Student: What is the target?

Tutor: It is a ribosomal protein/NADH dehydrogenase domain-containing protein from Theileria orientalis, possibly just one domain of it. The site is mainly a stretch of beta sheet with its adjoining loops, and the binder is a nanobody. Both the structures and the binding changes are predictions from a computational model, not measurements.

Student: Here are the sequences, numbered sequentially along each chain rather than by an antibody scheme.

Target: MIHPRRLDRIIHASPLSLKYISKVTLRFSNENKLAKSFVRDYFPLMAHENPHIQFHNKCVENKPEHCVIHLEDGSSRVFNLRFYLYPQQLMQRILDLNDD

Starting nanobody: QVQLVESGGGLVQAGGSLRLSCAASGRTDSIQAMGWFRQAQGKEREFVATILWGFDETYYTNSVKGRFTISRDDATNTVYLQMNSLKPEDTAIYYCAAFKYFREISSRDPSSVDYWGQGTQVTVSS

A model of the two together, with the target as the first chain:
């Protein structure tokens, strides 16, 4: 696993190319620090140079917490947020979808 | 242990409609998502639609968007697939699927499904 601060420097050094993504949806509780940090820090970074992406987030309680990536080919990936400790890990998985 | 019971399949003319139902029973409080996959003759089982435990979170494969609607009834643990404007290409065995506990669900990989129904045949004549 790349150290979170090093991953942040790599990602911020150049615009992200996310042409394969059409929509990002996050559903999380107010206590979920990872999800709140991901929305605050990564949604703007992903939206930069990618005006085609629609972003949605919804604060919920007592419900499963997910990140859903909708791909341009109509497929999707649903990530269970409970298995992520750092938002950089989630971002890395989303970037990895380009090679799928 | 979860059991999935499907109904509503059959023969319909192109442009017609069908509504599939899938009732979940057993230890259903562990289910975090349910959905539908289909398998046409000679093809791999493919994703159709998924609904997460949360009414407003539904996902569809592109070929059915705008024609199919997935919904659920929380009181009965039943998931529905309303299929409108059916085409011969929609002909397949439709399988109900449930996801008990997951790290990731991929619309292209049915290996993440924990429970399957027996399947119900949908045949769309031209």
């Amino acid at each position: 696993m790349i150290h979170p601060r090093r991953l942040d420097r790599i990602i911020h050094a150049s615009p992200l190319s996310l042409k394969y993504i059409s929509k990002v949806t996050l559903r999380f509780s107010n206590e979920n620090k990872l999800a709140k940090s991901f929305v605050r820090d990564y949604f703007p970074l992903m939206a930069h140079e990618n005006p085609h992406i629609q972003f949605h987030n919804k604060c919920v309680e007592n419900k499963p917490e997910h990140c859903v990536i909708h791909l341009e080919d109509g497929s999707s990936r649903v990530f269970n947020l409970r298995f992520y400790l750092y938002p950089q890990q989630l971002m890395q998985r989303i970037l990895d979808l380009n090679d799928d | 242990q979860v059991q999935l019971v499907e109904s509503g399949g059959g023969l319909v003319q192109a442009g017609g409609s069908l509504r599939l139902s899938c009732a979940a029973s057993g230890r259903t409080d562990s289910i975090q998502a349910m959905g539908w996959f289909r398998q046409a003759q000679g093809k791999e089982r493919e994703f159709v639609a998924t609904i997460l435990w949360g009414f407003d979170e539904t996902y569809y494969t592109n070929s059915v968007k705008g024609r199919f609607t997935i919904s659920r009834d929380d009181a009965t643990n039943t998931v529905y697939l309303q299929m409108n404007s059916l085409k011969p290409e929609d002909t397949a065995i439709y399988y109900c699927a449930a996801f008990k506990y997951f790290r990731e669900i991929s619309s292209r990989d049915p290996s993440s499904v924990d429970y399957w129904g027996q399947g119900t045949q949908v045949t769309v004549s031209s």

How do they meet?

Tutor: The binder's CDR3 pairs its backbone with the target strand running from S76 to N80, and its E104 forms salt bridges with target R77 and R93. CDR2 lies over the neighboring strands. Each design is compared with the parent, the best design so far. Replacements are always in the binder.

Student: Take Q32->Y in CDR1. The glutamine only grazes the target's P64 and H66. What does a ring do there?

Tutor: Predicted binding is reduced, so the parent stays. The model cannot place this design reliably, which leaves no contacts to explain why.

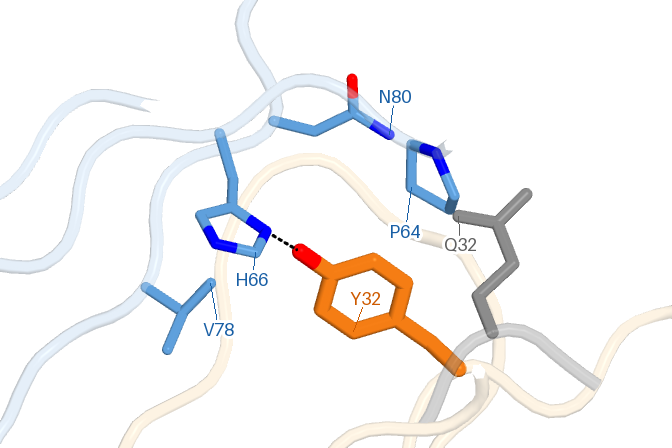
Q32->Y near target P64, H66, V78 and N80, with the old side chain gray, the new one orange and target residues blue. Here and below, any dashes link polar atoms that lie close in one sampled model; the text follows the consensus of the predictions, so the two can differ.

Student: What about Q32->Y/E57->D/S107->T? E57 in CDR2 forms a salt bridge with target R27, while S107 in CDR3 touches target S75 and hydrogen-bonds to the backbone of S76.

Tutor: Predicted affinity increases, and this becomes the parent. Y32 rests against target P64, H66 and V78 and hydrogen-bonds to H66. D57 keeps the salt bridge, and T107 keeps the bonds to S76. Since the tyrosine alone is unfavorable, it seems to need one or both companions, but their shares cannot be separated.

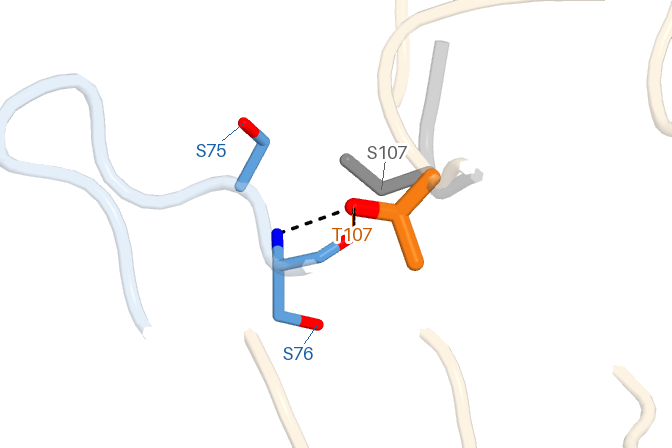
S107->T beside target S75 and S76.

Student: F55 in CDR2 lies against target R27, K63, P64 and H66. How does F55->I fare?

Tutor: It is computed to be unfavorable. Isoleucine reaches only K63 and H66, and the binder's Y32 and Y101 also lose touch with P64. A broad, flat ring probably covers this patch better than a branched chain.

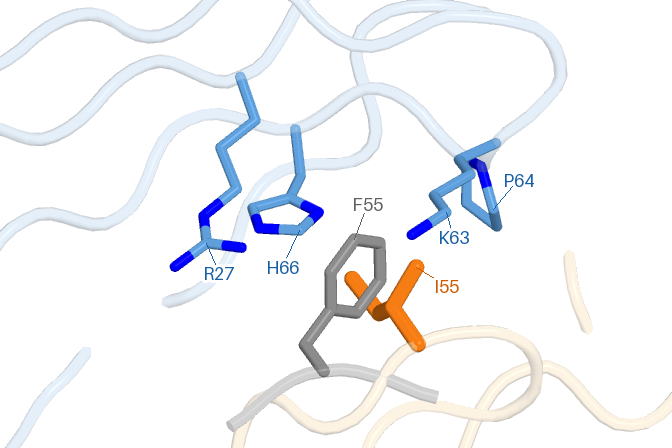
F55->I among target R27, K63, P64 and H66.

Student: And Y59->H/Y101->S? Y59 in CDR2 touches target H70 and S76. Y101 in CDR3 touches P64, N80 and R82, with a hydrogen bond to N80.

Tutor: Predicted affinity is lower, and the binding arrangement is uncertain. Both side chains shrink, so lost contact is plausible, but neither can be blamed individually.

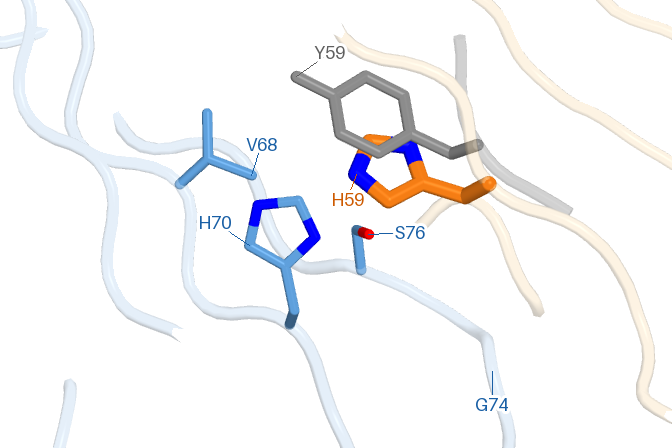
Y59->H near target V68, H70, G74 and S76.

Student: R103 in CDR3 pairs its backbone with target N80 and leans on F83. What happens with R103->G?

Tutor: Predicted binding is reduced, with no dependable model of the complex. Glycine can make the same backbone bond in principle, but it leaves no side chain for F83 and may loosen the strand.

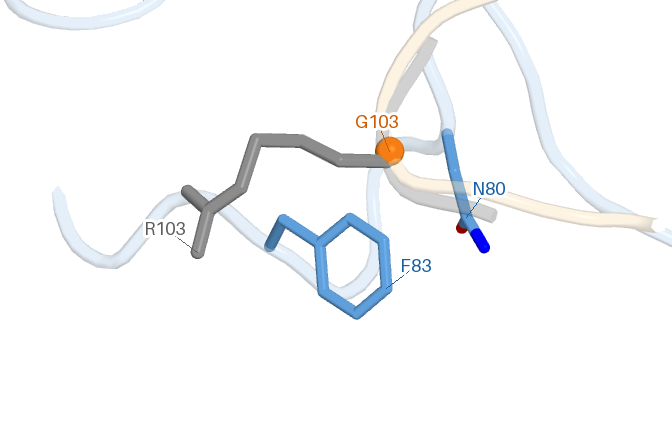
R103->G beside target N80 and F83.

Student: I105, also in CDR3, makes a backbone hydrogen bond with target V78. What does I105->V do?

Tutor: Predicted affinity decreases sharply, and the model finds no convincing placement. Valine suits strands and is only a methylene smaller, so the backbone bond doesn't explain this. The exact shape of isoleucine may matter.

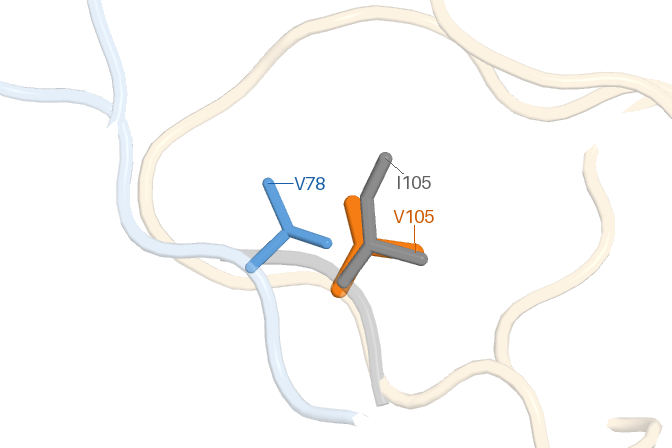
I105->V next to target V78.

Student: Consider R103->Y/T107->S. R103 contacts target N80 and F83, and T107 hydrogen-bonds to the backbone of S76.

Tutor: The pair is computed to be unfavorable, and its contacts are too uncertain to read. The ring may fit poorly at 103, or returning to serine may undo something useful at 107.

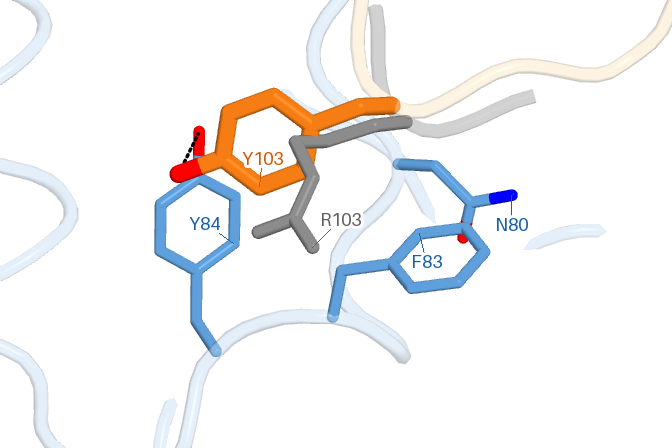
R103->Y near target N80, F83 and Y84.

Student: How about D57->F/S106->R? D57 has the salt bridge to target R27, and S106 in CDR3 touches and hydrogen-bonds to target R77.

Tutor: Predicted affinity is much lower, and no reliable complex emerges. Removing the acid opposite one arginine while adding a positive charge beside another could cost on both sides.

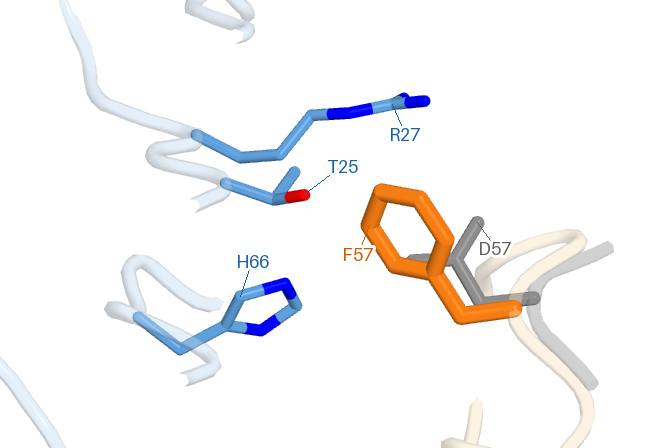
D57->F near target T25, R27 and H66.

Student: R108 in CDR3 sits against target S75 in the parent. What comes of R108->S?

Tutor: Predicted binding is improved, and the serine is carried forward. It only brushes S75, so new contacts don't explain the gain. The arginine's salt bridge to target D73 in the starting design is already absent in the parent, so its bulk and charge may bring little benefit.

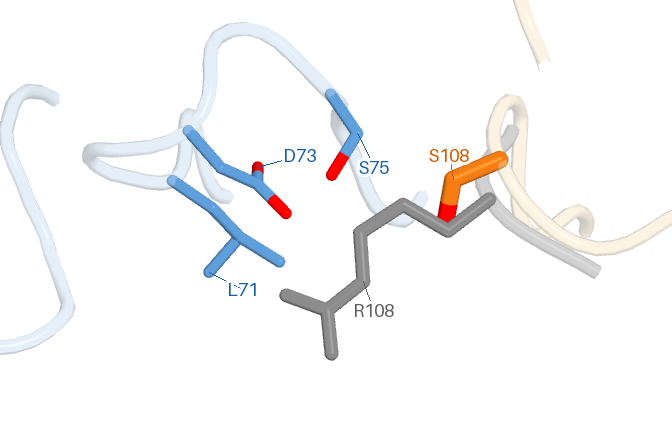
R108->S near target L71, D73 and S75.

Student: Y59 now lies against target V68, H70 and S76. What of Y59->D?

Tutor: This is computed to be favorable and gives the new parent. D59 touches target G74 and S75 and hydrogen-bonds to both the side chain and the backbone of S76. A short hydrogen-bond acceptor apparently suits this polar end of the strand better than a large ring.

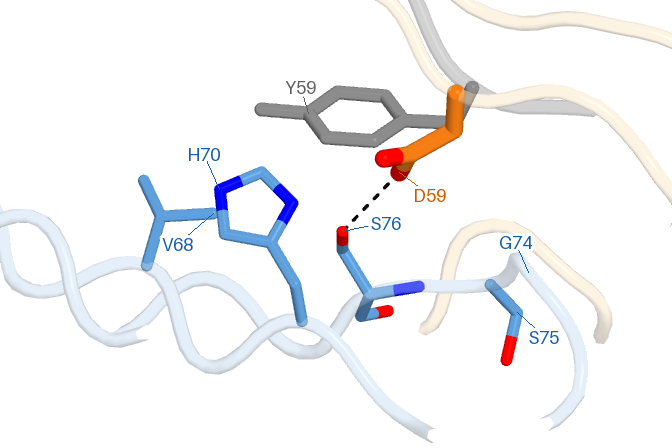
Y59->D among target V68, H70, G74, S75 and S76.

Student: Take A33->L/Y101->K/S112->D. Neither A33 in CDR1 nor S112 in CDR3 has a lasting target contact, while Y101 touches and hydrogen-bonds to target N80.

Tutor: Predicted binding is essentially unchanged, so the parent is kept. L33 reaches target V78, but K101 and D112 hold on to nothing. Elsewhere, the binder's S106 gains a hydrogen bond to R77, and D59 loses S75 and the S76 backbone. Gains and losses may cancel.

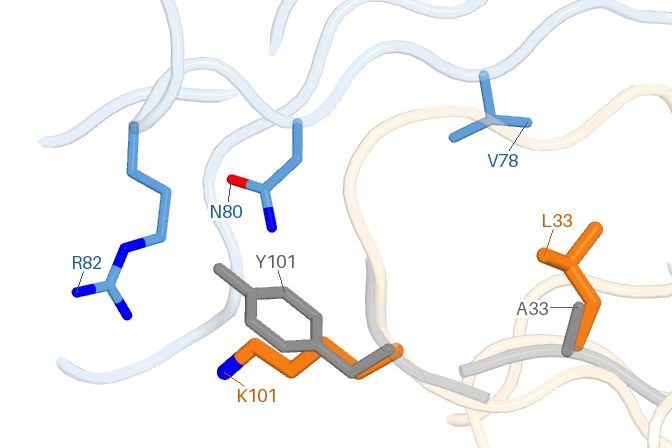
Y101->K and A33->L near target V78, N80 and R82.

Student: And W53->E/Y101->K? W53 in CDR2 makes no consistent contact in the parent, and Y101 has its bond to target N80.

Tutor: Here predicted affinity decreases. Neither new side chain engages the target, and D59 slips in the same way. Losing the N80 contact could contribute, though the previous design tolerates that lysine. The tryptophan might also help shape its own loop.

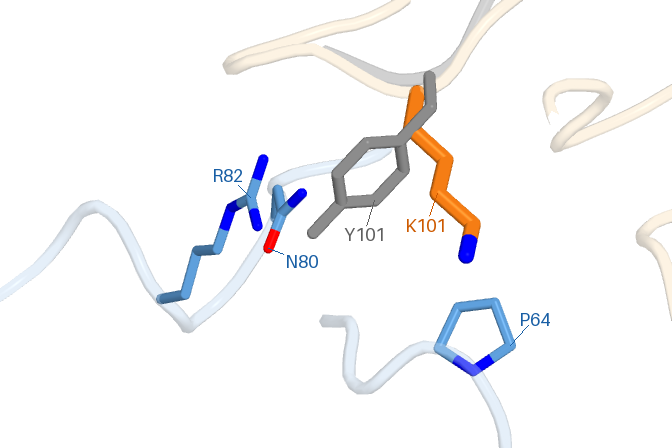
Y101->K near target P64, N80 and R82.

Student: What about I105->T/S106->T? I105 touches target V78 and pairs with its backbone, and S106 touches R77.

Tutor: That is computed to be strongly unfavorable, with no trustworthy placement. The result fits the sensitivity of 105 seen with valine, although an extra methyl at 106 could also crowd the interface.

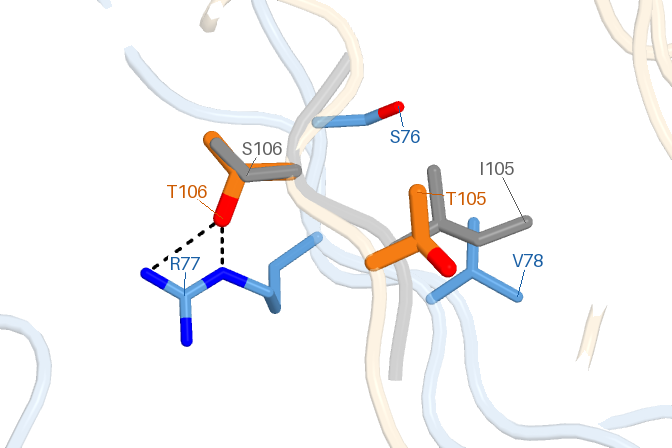
I105->T and S106->T along target S76, R77 and V78.

Student: Back at F55, against target R27, K63, P64 and H66, how does F55->Q compare?

Tutor: Predicted affinity is lower. Glutamine touches R27 and H66 and hydrogen-bonds to H66, but gives up K63 and P64. As with isoleucine, the ring's coverage seems to be missed, and the new hydrogen bond does not make up for it.

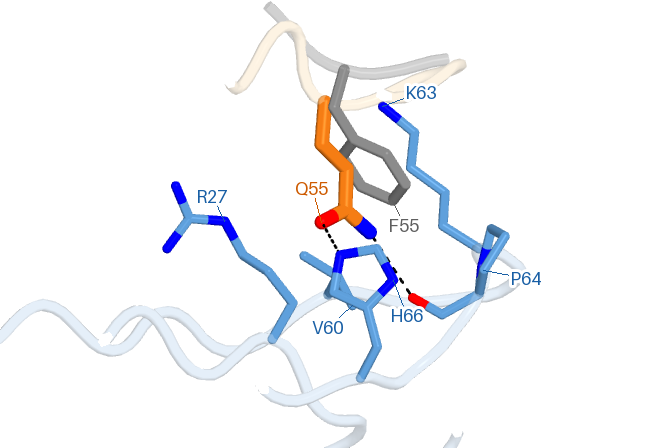
F55->Q among target R27, V60, K63, P64 and H66.

Student: L52 in CDR2 makes only light contact with target R27, H66, V68 and V78. What does L52->D bring?

Tutor: Predicted binding is reduced. D52 does form a salt bridge with R27, but the binder's Y32 and F55 both lose P64, and Y32 loses its hydrogen bond to H66. A charge beside two valines probably pays for shedding water and disturbs the nearby rings.

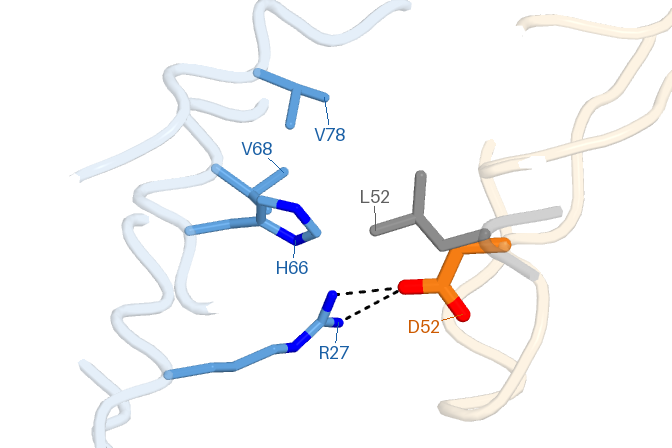
L52->D among target R27, H66, V68 and V78.

Student: Consider Y32->M/F55->Q/R103->Q. Y32 covers target P64, H66 and V78 and bonds to H66, F55 spans R27, K63, P64 and H66, and R103 meets N80 and F83.

Tutor: The combination is computed to be unfavorable. M32 touches H66 and N80, Q55 hydrogen-bonds to R27 and H66, and Q103 keeps the arginine's contacts. Neither M32 nor Q55 reaches P64, which may matter. F55->Q is already unfavorable alone, so the effects of the other two remain unclear.

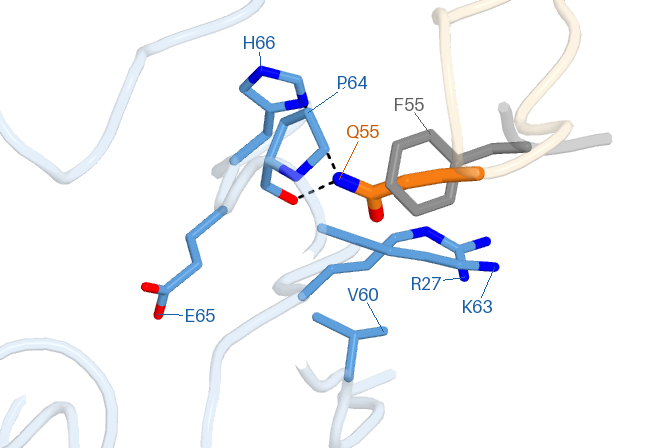
F55->Q near target R27, V60, K63, P64, E65 and H66.

Student: T107 nestles against target S76 and hydrogen-bonds to its backbone. What happens with T107->G?

Tutor: Predicted affinity decreases greatly, and the model no longer settles on a placement. Glycine has no hydroxyl and is much more flexible, so this end of the strand pairing probably frays.

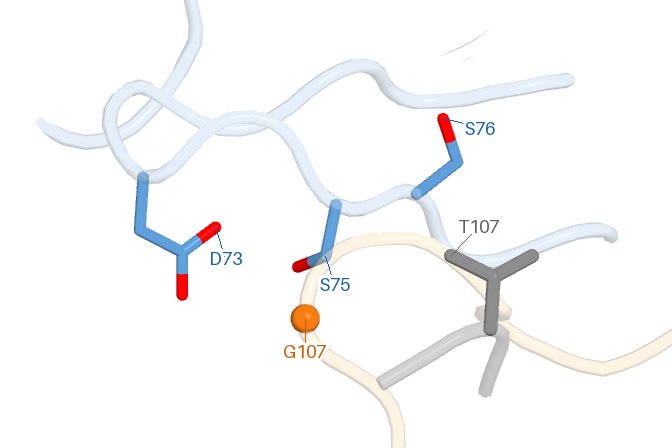
T107->G, laid onto the parent's pose, near target D73, S75 and S76.

Student: How about A33->L/F99->Y? Neither A33 nor F99, in CDR3, keeps a contact with the target.

Tutor: Predicted affinity is higher, and both replacements pass into the new parent. L33 meets target V78, and the binder's L52 settles against H66, while Y99 stays out of contact. This comes despite D59 losing S75 and the S76 backbone, and binder F102 losing its backbone bond to N80. Added hydrophobic contact is a plausible reason, but neither replacement is tested alone.

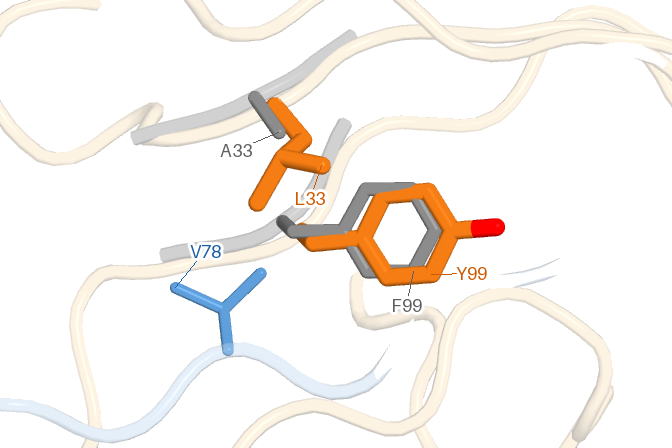
A33->L and F99->Y, with target V78.

Student: What does I105->Y do, where the isoleucine pairs its backbone with target V78?

Tutor: Predicted binding is greatly reduced. Y105 keeps that bond and touches V78, while the binder's Y32 loses V78. The contacts hardly account for so large a drop. With both smaller and larger side chains unfavorable, isoleucine may provide a close fit that supports the loop.

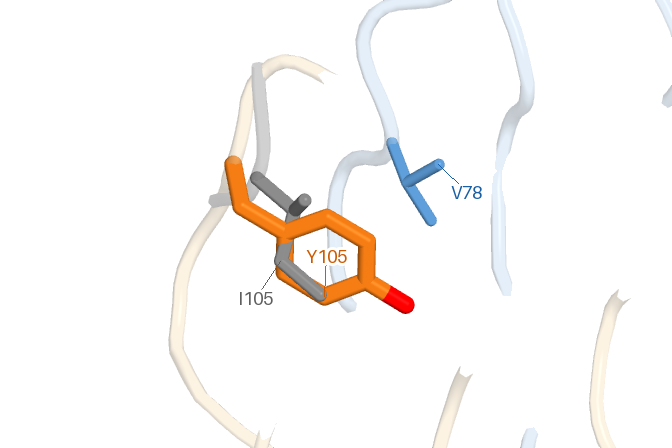
I105->Y next to target V78.

Student: Which design is best overall?

Tutor: The one carrying Q32->Y/A33->L/E57->D/Y59->D/F99->Y/S107->T/R108->S. Its predicted affinity is far higher than that of the starting nanobody, and its interface is modelled with confidence.

Final nanobody: QVQLVESGGGLVQAGGSLRLSCAASGRTDSIYLMGWFRQAQGKEREFVATILWGFDDTDYTNSVKGRFTISRDDATNTVYLQMNSLKPEDTAIYYCAAYKYFREISTSDPSSVDYWGQGTQVTVSS

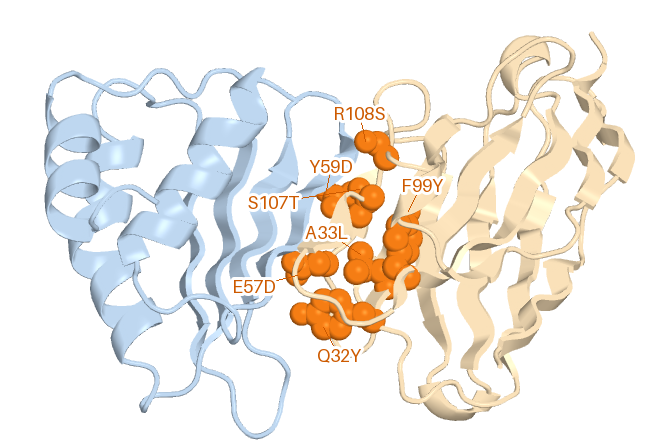
The whole final complex, with the target pale blue, the binder pale orange and side chains that differ from the start as orange spheres.

Student: So what does this target want from a binder?

Tutor: The predictions favor a CDR3 strand paired with target S76, V78 and N80 through binder positions 107, 105 and 103. They favor isoleucine at 105, threonine at 107 and a long side chain such as arginine at 103, against target F83. Small S106 and S108 accompany them, and Y101 bonds to N80.

Around target P64, H66 and V78, they favor aromatic and hydrophobic cover: F55, L52 and, in the company of their partner replacements, Y32 and L33. Acids suit the basic and polar spots, with D57 facing target R27 and D59 bonding to H70 and S76. E104 pairs with R77 and R93, though no replacement tests it.

They disfavor glycine in the pairing strand, the tested alternatives to isoleucine at 105, loss of the ring at 55 and an acid at 52. At those last two positions, a new hydrogen bond or salt bridge does not appear to repay the nonpolar contact it displaces.